Interviewer: The target is the helicase BlpT, with this sequence: MTDTDPIKRAQTLITDLNKAYQACKQATADDVHFQEQLDSILGFLAKAETVDNRVLIELEKFYQTSSLLMGLSALDPDAPTRAAWRAYDRFHFDQVKTKLSLYGPTIIL

The starting design is an 81-residue minibinder: SREDIVELLSYYVKEMKITLKRSKKLTPEHKKQLEDLTNKVEELLKQGKLEEIKEASKKQPESVKKALGPAFEGVLDMIPN

The predicted pose of the binder on its target:
Amino acid sequence: MTDTDPIKRAQTLITDLNKAYQACKQATADDVHFQEQLDSILGFLAKAETVDNRVLIELEKFYQTSSLLMGLSALDPDAPTRAAWRAYDRFHFDQVKTKLSLYGPTIIL
Amino acid sequence: SREDIVELLSYYVKEMKITLKRSKKLTPEHKKQLEDLTNKVEELLKQGKLEEIKEASKKQPESVKKALGPAFEGVLDMIPN
Repeated sequence: MTDTDPIKRAQTLITDLNKAYQACKQATADDVHFQEQLDSILGFLAKAETVDNRVLIELEKFYQTSSLLMGLSALDPDAPTRAAWRAYDRFHFDQVKTKLSLYGPTIIL
Repeated sequence: SREDIVELLSYYVKEMKITLKRSKKLTPEHKKQLEDLTNKVEELLKQGKLEEIKEASKKQPESVKKALGPAFEGVLDMIPN
């Protein structure tokens, strides 16, 4: 059981990831792109009030870009950054992918 | 919904194209395989043929499936069988 609001948990994990990344960040185009994604999702989450379908979609987009950068790009994050990413990855699997799978878009009737 | 699946796959195609342009980790063979699949996915998306995207992805070698990663697999799992 988690006592933490999923939005607050996502903010914490991505903030921790961003903080760790600052120590190993370089100036490549991939670094710029990853930093833009971190800034964008953190800005989005700061304004989000409830976990709804749009929040889940935006978190999934962040995950898609970040996974591609971690897996296929020249981005070579250090061990603390990789650990922070794995923590987010677990959260994403547990709280985002499961909700997208089970709930889909919210239908207000 | 199908609209959400289309949005996520469209976003993935865009991001994969950027990644492939910049990547120095991929062999020319793997890059070509990923480019070909990405272009096929984009074509099928334009036609609304989501189930065919899932089938085309299943046919890929394990090296390509591994490169696509859990983000892509997660969206494919939203597509009905």

Where do they meet?

Designer: The binder's first helix lies along a mostly helical site, from target N53 and I57, past Q64 and T65, to L68, L72 and D30. The following loop and helix 5 also make contact. All structures and outcomes here are computed predictions, not laboratory measurements. Each trial modifies the best design so far, the incumbent.

Interviewer: Is binding diminished by Y12V with M16V?

Designer: Yes, predicted binding is diminished. In helix 1, Y12 rests against target Q64 and L68, and M16 against L68 and L72. V12 keeps only Q64 and V16 only L68, while binder L8 loses its backbone hydrogen bond to Q64. Valine may be too short, though the two effects can't be separated.

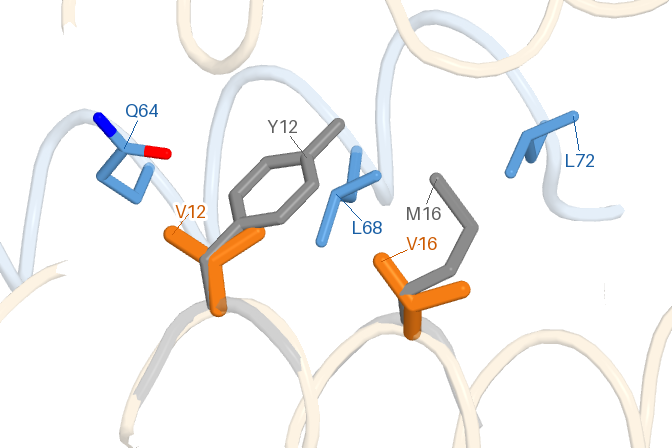
Y12V and M16V near target Q64, L68 and L72, with old side chains gray, new ones orange and target residues blue. The close-ups each come from a single predicted structure, whose polar contacts are dashed; the discussion ignores those that don't recur across predictions.

Interviewer: How do you rate Y11H?

Designer: Beneficial, the prediction says, so it enters the incumbent. The tyrosine, in helix 1, hydrogen-bonds to target Q37 and T65. Histidine gives up Q37, keeps T65 and the packing against K61 and Q64, and adds a bond to the K61 backbone. The smaller polar ring may fit these surroundings more comfortably.

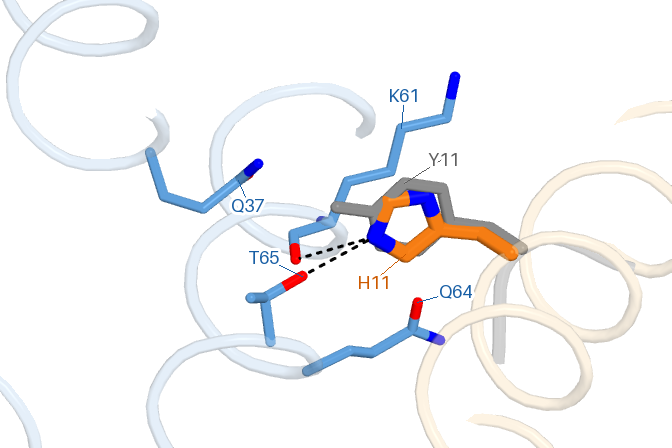
Y11H with target Q37, K61, Q64 and T65.

Interviewer: Should I prioritize L8F?

Designer: No, modelled binding falls sharply. L8, in helix 1, sits against target I57 and E60, with a backbone hydrogen bond to Q64. Phenylalanine touches E60 and K61 instead. Binder D4 also loses its bond to target N53, and Y12 its packing on Q64, suggesting that the bulky ring unsettles its neighbours.

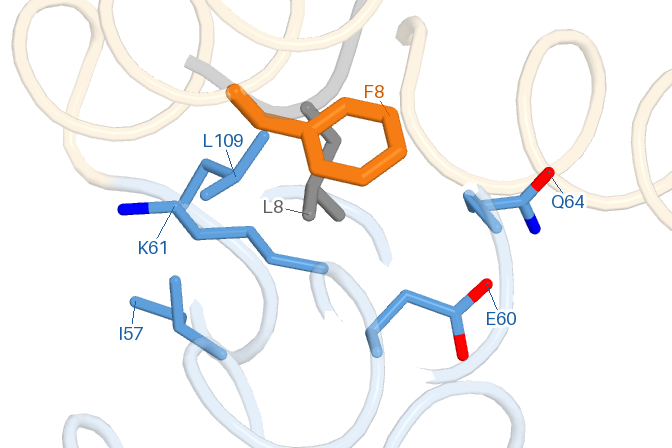
L8F with target I57, E60, K61 and Q64.

Interviewer: Is E15Y expected to increase affinity?

Designer: No, a decrease is expected. From the middle of helix 1, E15 hydrogen-bonds to target H33 and T65. Tyrosine still leans on T65 but makes neither bond. Binder R22 gains a bond to H33, apparently too little to make up for the carboxylate.

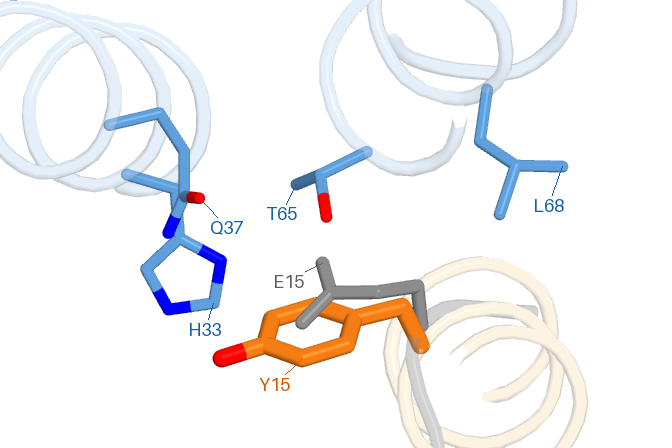
E15Y with target H33, Q37, T65 and L68.

Interviewer: Does H11F diminish binding?

Designer: Yes, it is predicted to. Phenylalanine preserves the packing against target K61 and Q64, but its ring cannot form histidine's hydrogen bonds to T65 and the K61 backbone. I infer that this position benefits from a polar group as well as a ring.

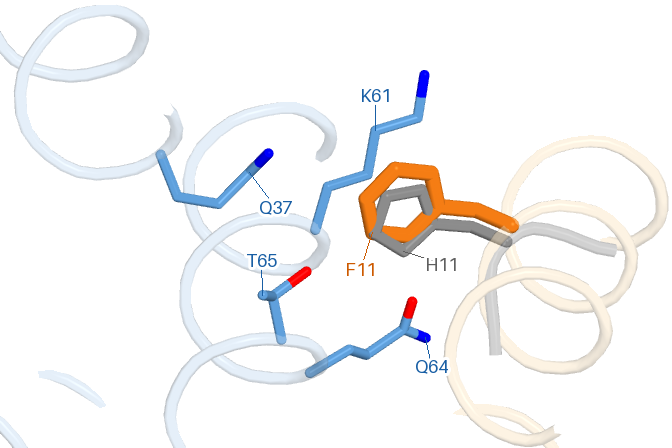
H11F with target Q37, K61, Q64 and T65.

Interviewer: What is your rating of Y12F with V75A?

Designer: Most likely harmful to binding, as modelled. Residue 12 goes from packing against target Q64 and L68 to grazing them. Residue 75, in helix 5, only brushes target E60 and Q64 in either form. Nearby, binder A71 trades target Y63 for L68, and binder P70 picks up Y63. Helix 5 may be resettling, but this trial can't assign the loss to either replacement.

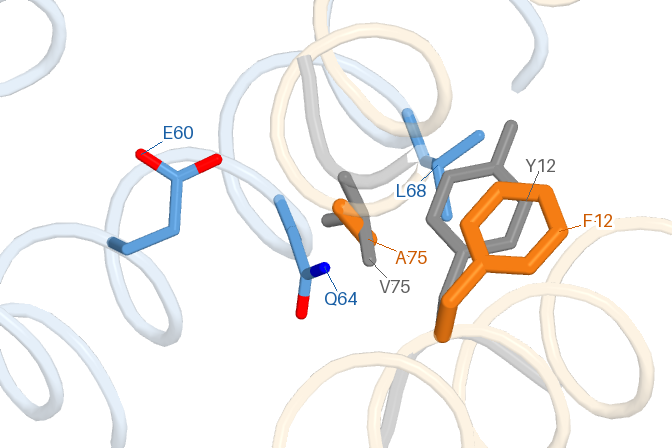
Y12F and V75A with target E60, Q64 and L68.

Interviewer: Does K24R deserve priority?

Designer: Not particularly; computed binding is about the same, so lysine stays. K24, in the loop after helix 1, has no lasting contact with the target. Arginine keeps the positive charge and merely skims target A74.

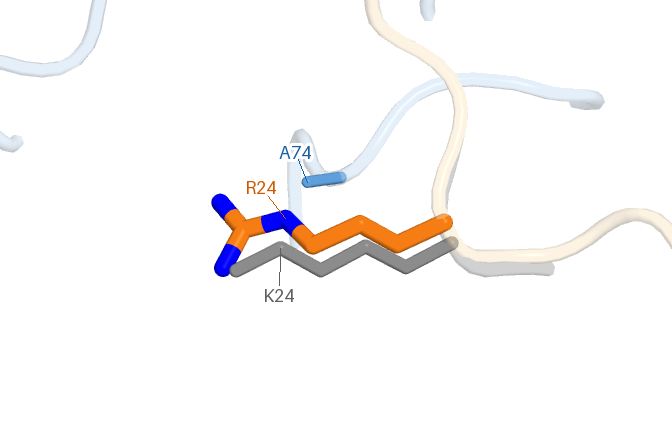
K24R with target A74.

Interviewer: Would you expect higher affinity from P70I?

Designer: No, I expect it to be lower. P70, in helix 5, lightly touches target Y63. Isoleucine makes only glancing contact with Y63 and K97, while binder L26 gains packing on target L72. These contacts don't explain the decline, though proline's constrained backbone may help shape this helix.

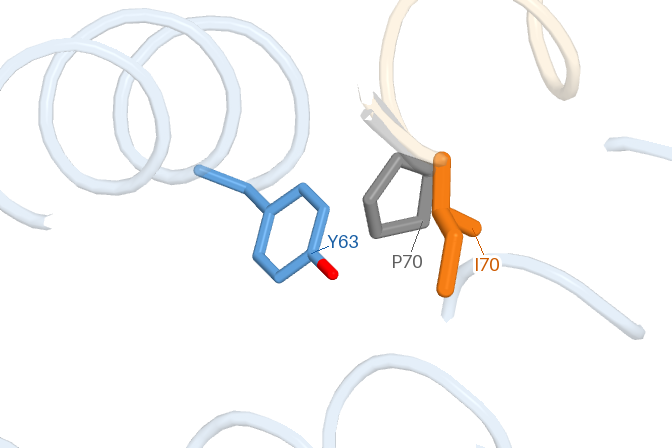
P70I with target Y63.

Interviewer: Is binding weaker in the T19I variant?

Designer: No, predicted binding is enhanced, and I19 is carried forward. Threonine, late in helix 1, reaches only target L72. Isoleucine nestles against H33, L68, L69 and L72, and binder R22 now both packs and hydrogen-bonds with H33. Exchanging a hydroxyl for more hydrocarbon plausibly suits this leucine-rich patch.

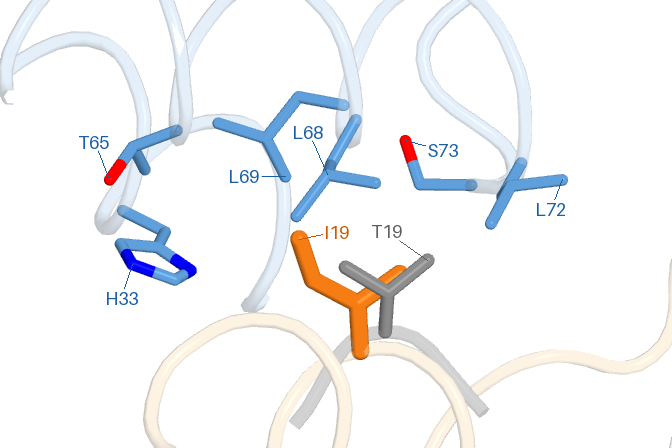
T19I with target H33, L68, L69 and L72.

Interviewer: How would you judge I19W?

Designer: Very harmful, according to the prediction. Tryptophan keeps only target L72, abandoning H33, L68 and L69. Binder M16 loses L72, and R22 loses its hold on H33. The large, rigid ring probably can't fit where isoleucine does, so hydrophobicity alone seems insufficient.

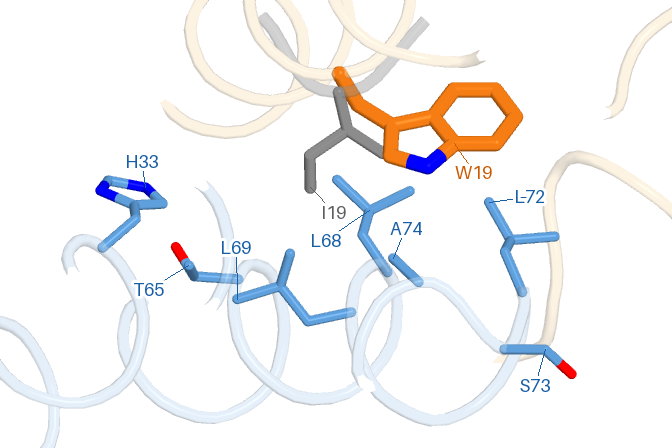
I19W with target H33, L68, L69 and L72.

Interviewer: When choosing binders to make, should I favor E51L?

Designer: There is no particular reason to; modelled binding is essentially unchanged, and the incumbent stands. Position 51 lies in helix 3, where neither glutamate nor leucine engages the target consistently.

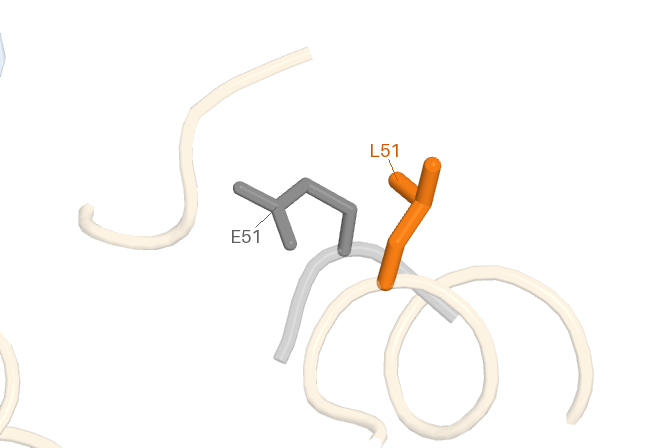
E51L, with no target residue close enough to be drawn.

Interviewer: Should affinity rise with S23N and L68F, both on the binder?

Designer: Yes, an increase is expected, and both join the incumbent. In the loop, N23 hydrogen-bonds to the backbone of target L72, as serine does. Binder residue 68, in helix 4, only grazes the target's own L68 before and after. Binder Y12 gains a backbone hydrogen bond to target Q64, while M16 and I19 lose their packing on L72. The contacts offer no clear explanation, and neither replacement can take the credit alone.

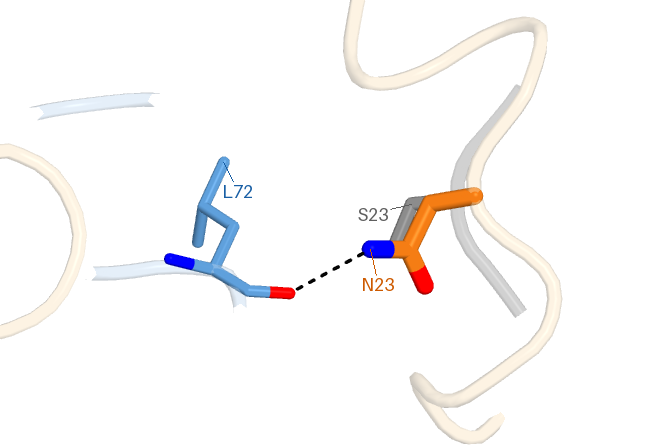
S23N with target L72.

Interviewer: Do D4F and H11L together diminish binding?

Designer: Yes, predicted binding is greatly diminished. Early in helix 1, F4 keeps target I57 and reaches L100, but forfeits aspartate's hydrogen bond to N53. L11 keeps target K61 but lacks the bond that H11 now makes to Q64. Binder E7 loses its salt bridge to target R54, along with an unfavorable approach to E58, and L8 comes off I57. Although M16 and I19 regain L72, the lost polar anchors probably matter more. Each replacement's share is unknown.

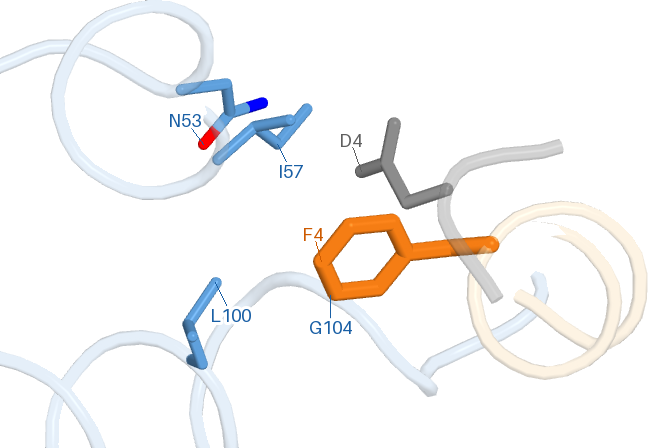
D4F with target N53, I57, L100 and G104.

Interviewer: How do Y12L and E15L rate as a pair?

Designer: Most likely harmful, going by the prediction. L12 still touches target Q64, but loses the backbone bond to it and the contact with L68. L15 lies against target Q64, T65 and L68, without glutamate's bonds to H33 and T65. Binder A71 also shifts from target Y63 to L68. As with E15Y, packing seems a poor substitute for those bonds, though Y12L may contribute.

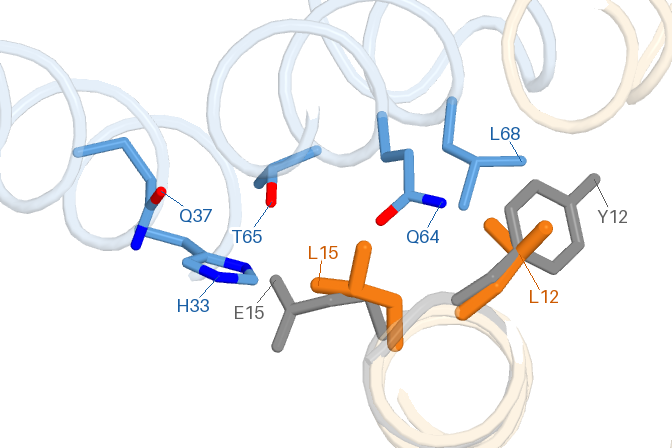
Y12L and E15L with target H33, Q64, T65 and L68.

Interviewer: Is H11Y worth prioritizing?

Designer: Not especially; computed binding hardly changes, so histidine stays. Tyrosine keeps target K61 and exchanges the hydrogen bond to Q64 for bonds to Q37 and T65, while binder Y12 loses its backbone bond to Q64. Histidine's earlier advantage thus seems to depend on the rest of the design. Here either polar ring serves.

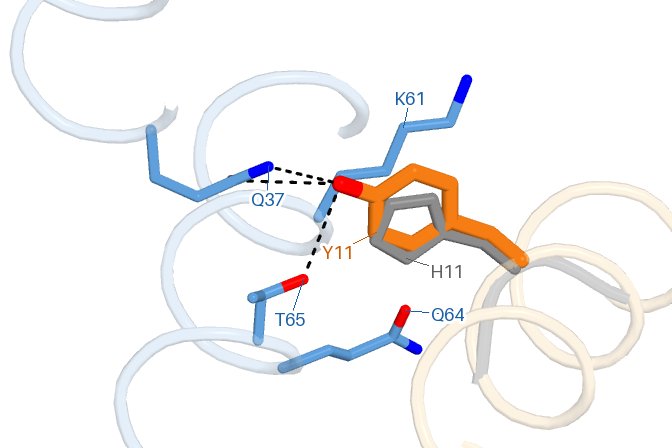
H11Y with target Q37, K61, Q64 and T65.

Interviewer: Is M78F expected to raise affinity?

Designer: No real change is expected, and methionine remains. M78, in helix 5, just brushes target L100, whereas phenylalanine settles against L100 and S101. Extra contact at this edge of the site apparently adds little.

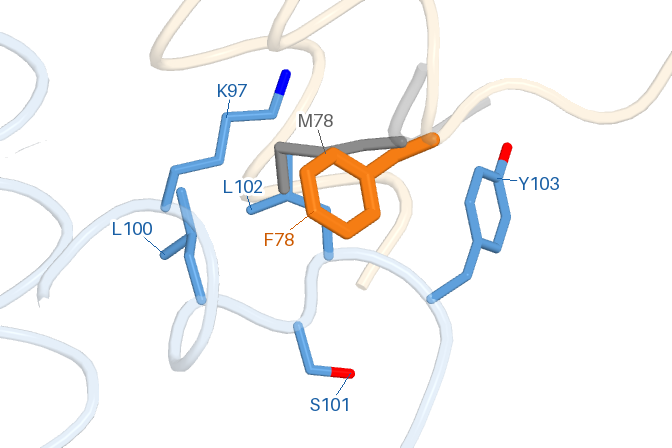
M78F with target K97, L100, S101 and Y103.

Interviewer: Is binding reduced by I19R?

Designer: Yes, modelled binding is reduced. Arginine keeps target L68 and L69, adds L72 and forms a salt bridge with D30, and binder M16 regains L72. However, both residue 19 and binder R22 lose target H33, and E15 loses its bond to T65. The new charge pair probably can't repay disrupting that network and bringing a charge near the leucines.

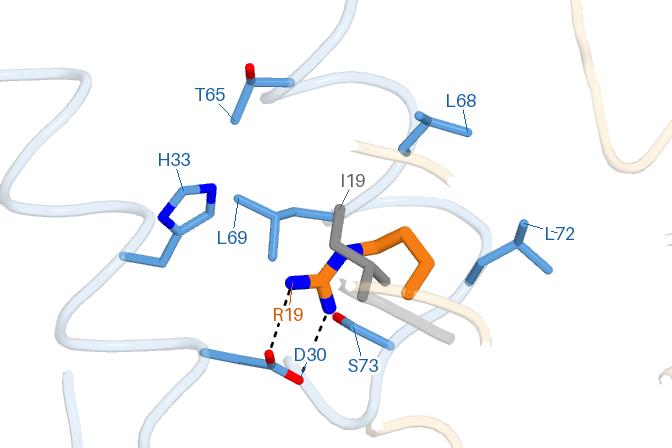
I19R with target D30, H33, L68, L69 and L72.

Interviewer: How do you rate Y12F on its own?

Designer: Neutral, most likely, as predicted binding holds level, and tyrosine is retained. Phenylalanine preserves the packing on target Q64 and L68 and the backbone bond to Q64, while binder P70 gains contact with target Y63. The hydroxyl looks dispensable. That casts suspicion on V75A in the earlier pair, although the incumbent has changed since.

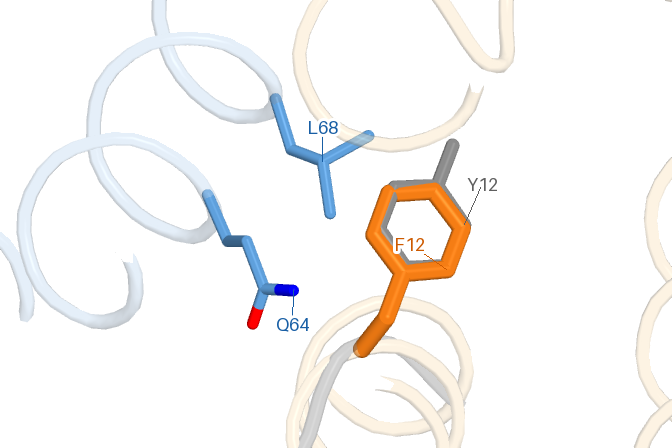
Y12F with target Q64 and L68.

Interviewer: Which design comes out best overall?

Designer: The one carrying Y11H, T19I, S23N and L68F. It is predicted to bind far better than the start, with a confidently modelled interface: SREDIVELLSHYVKEMKIILKRNKKLTPEHKKQLEDLTNKVEELLKQGKLEEIKEASKKQPESVKKAFGPAFEGVLDMIPN

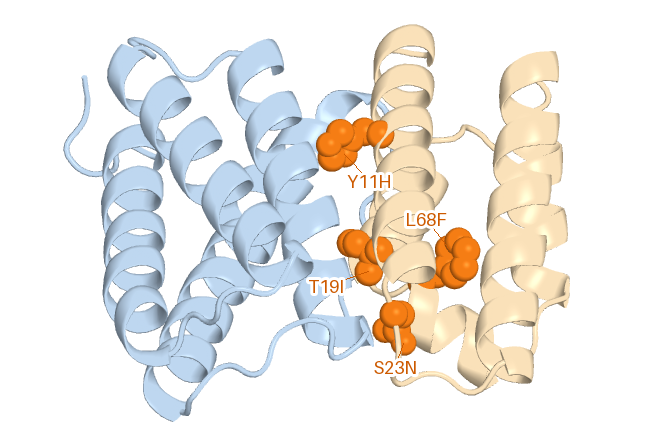
The final complex, with the target pale blue, the binder pale orange and side chains that differ from the start as orange spheres.

Interviewer: So what does this target want from a binder?

Designer: The predictions favor an interface carried by helix 1, mixing polar anchors with hydrophobic side chains of the right size. At one end, binder D4 bonds to target N53, E7 pairs with R54 and K61, and leucine at 8 fits against I57 and E60. In the middle, they favor a hydrogen-bonding ring at 11, tyrosine or phenylalanine at 12 against target Q64 and L68, and glutamate at 15 to link target H33 and T65, with M16 alongside on L68.

Further along, isoleucine at 19 suits the patch of target H33, L68 and L69, while binder R22 engages D30 and H33. Binder loop residues N23 and K25 bond to the backbone of target L72 and S73, though N23 is supported only as a pair with F68. From helix 5, A71 rests on target Y63 and Q64.

The predictions argue against phenylalanine at 8, tryptophan or arginine at 19, losing the hydrogen bonds at 11 or 15, shortening 12 and 16 together, and isoleucine in place of P70. They are indifferent to the replacements tried at 24, 51 and 78. Above all, they favor side chains that fit their own patch while leaving their neighbours' hydrogen bonds intact.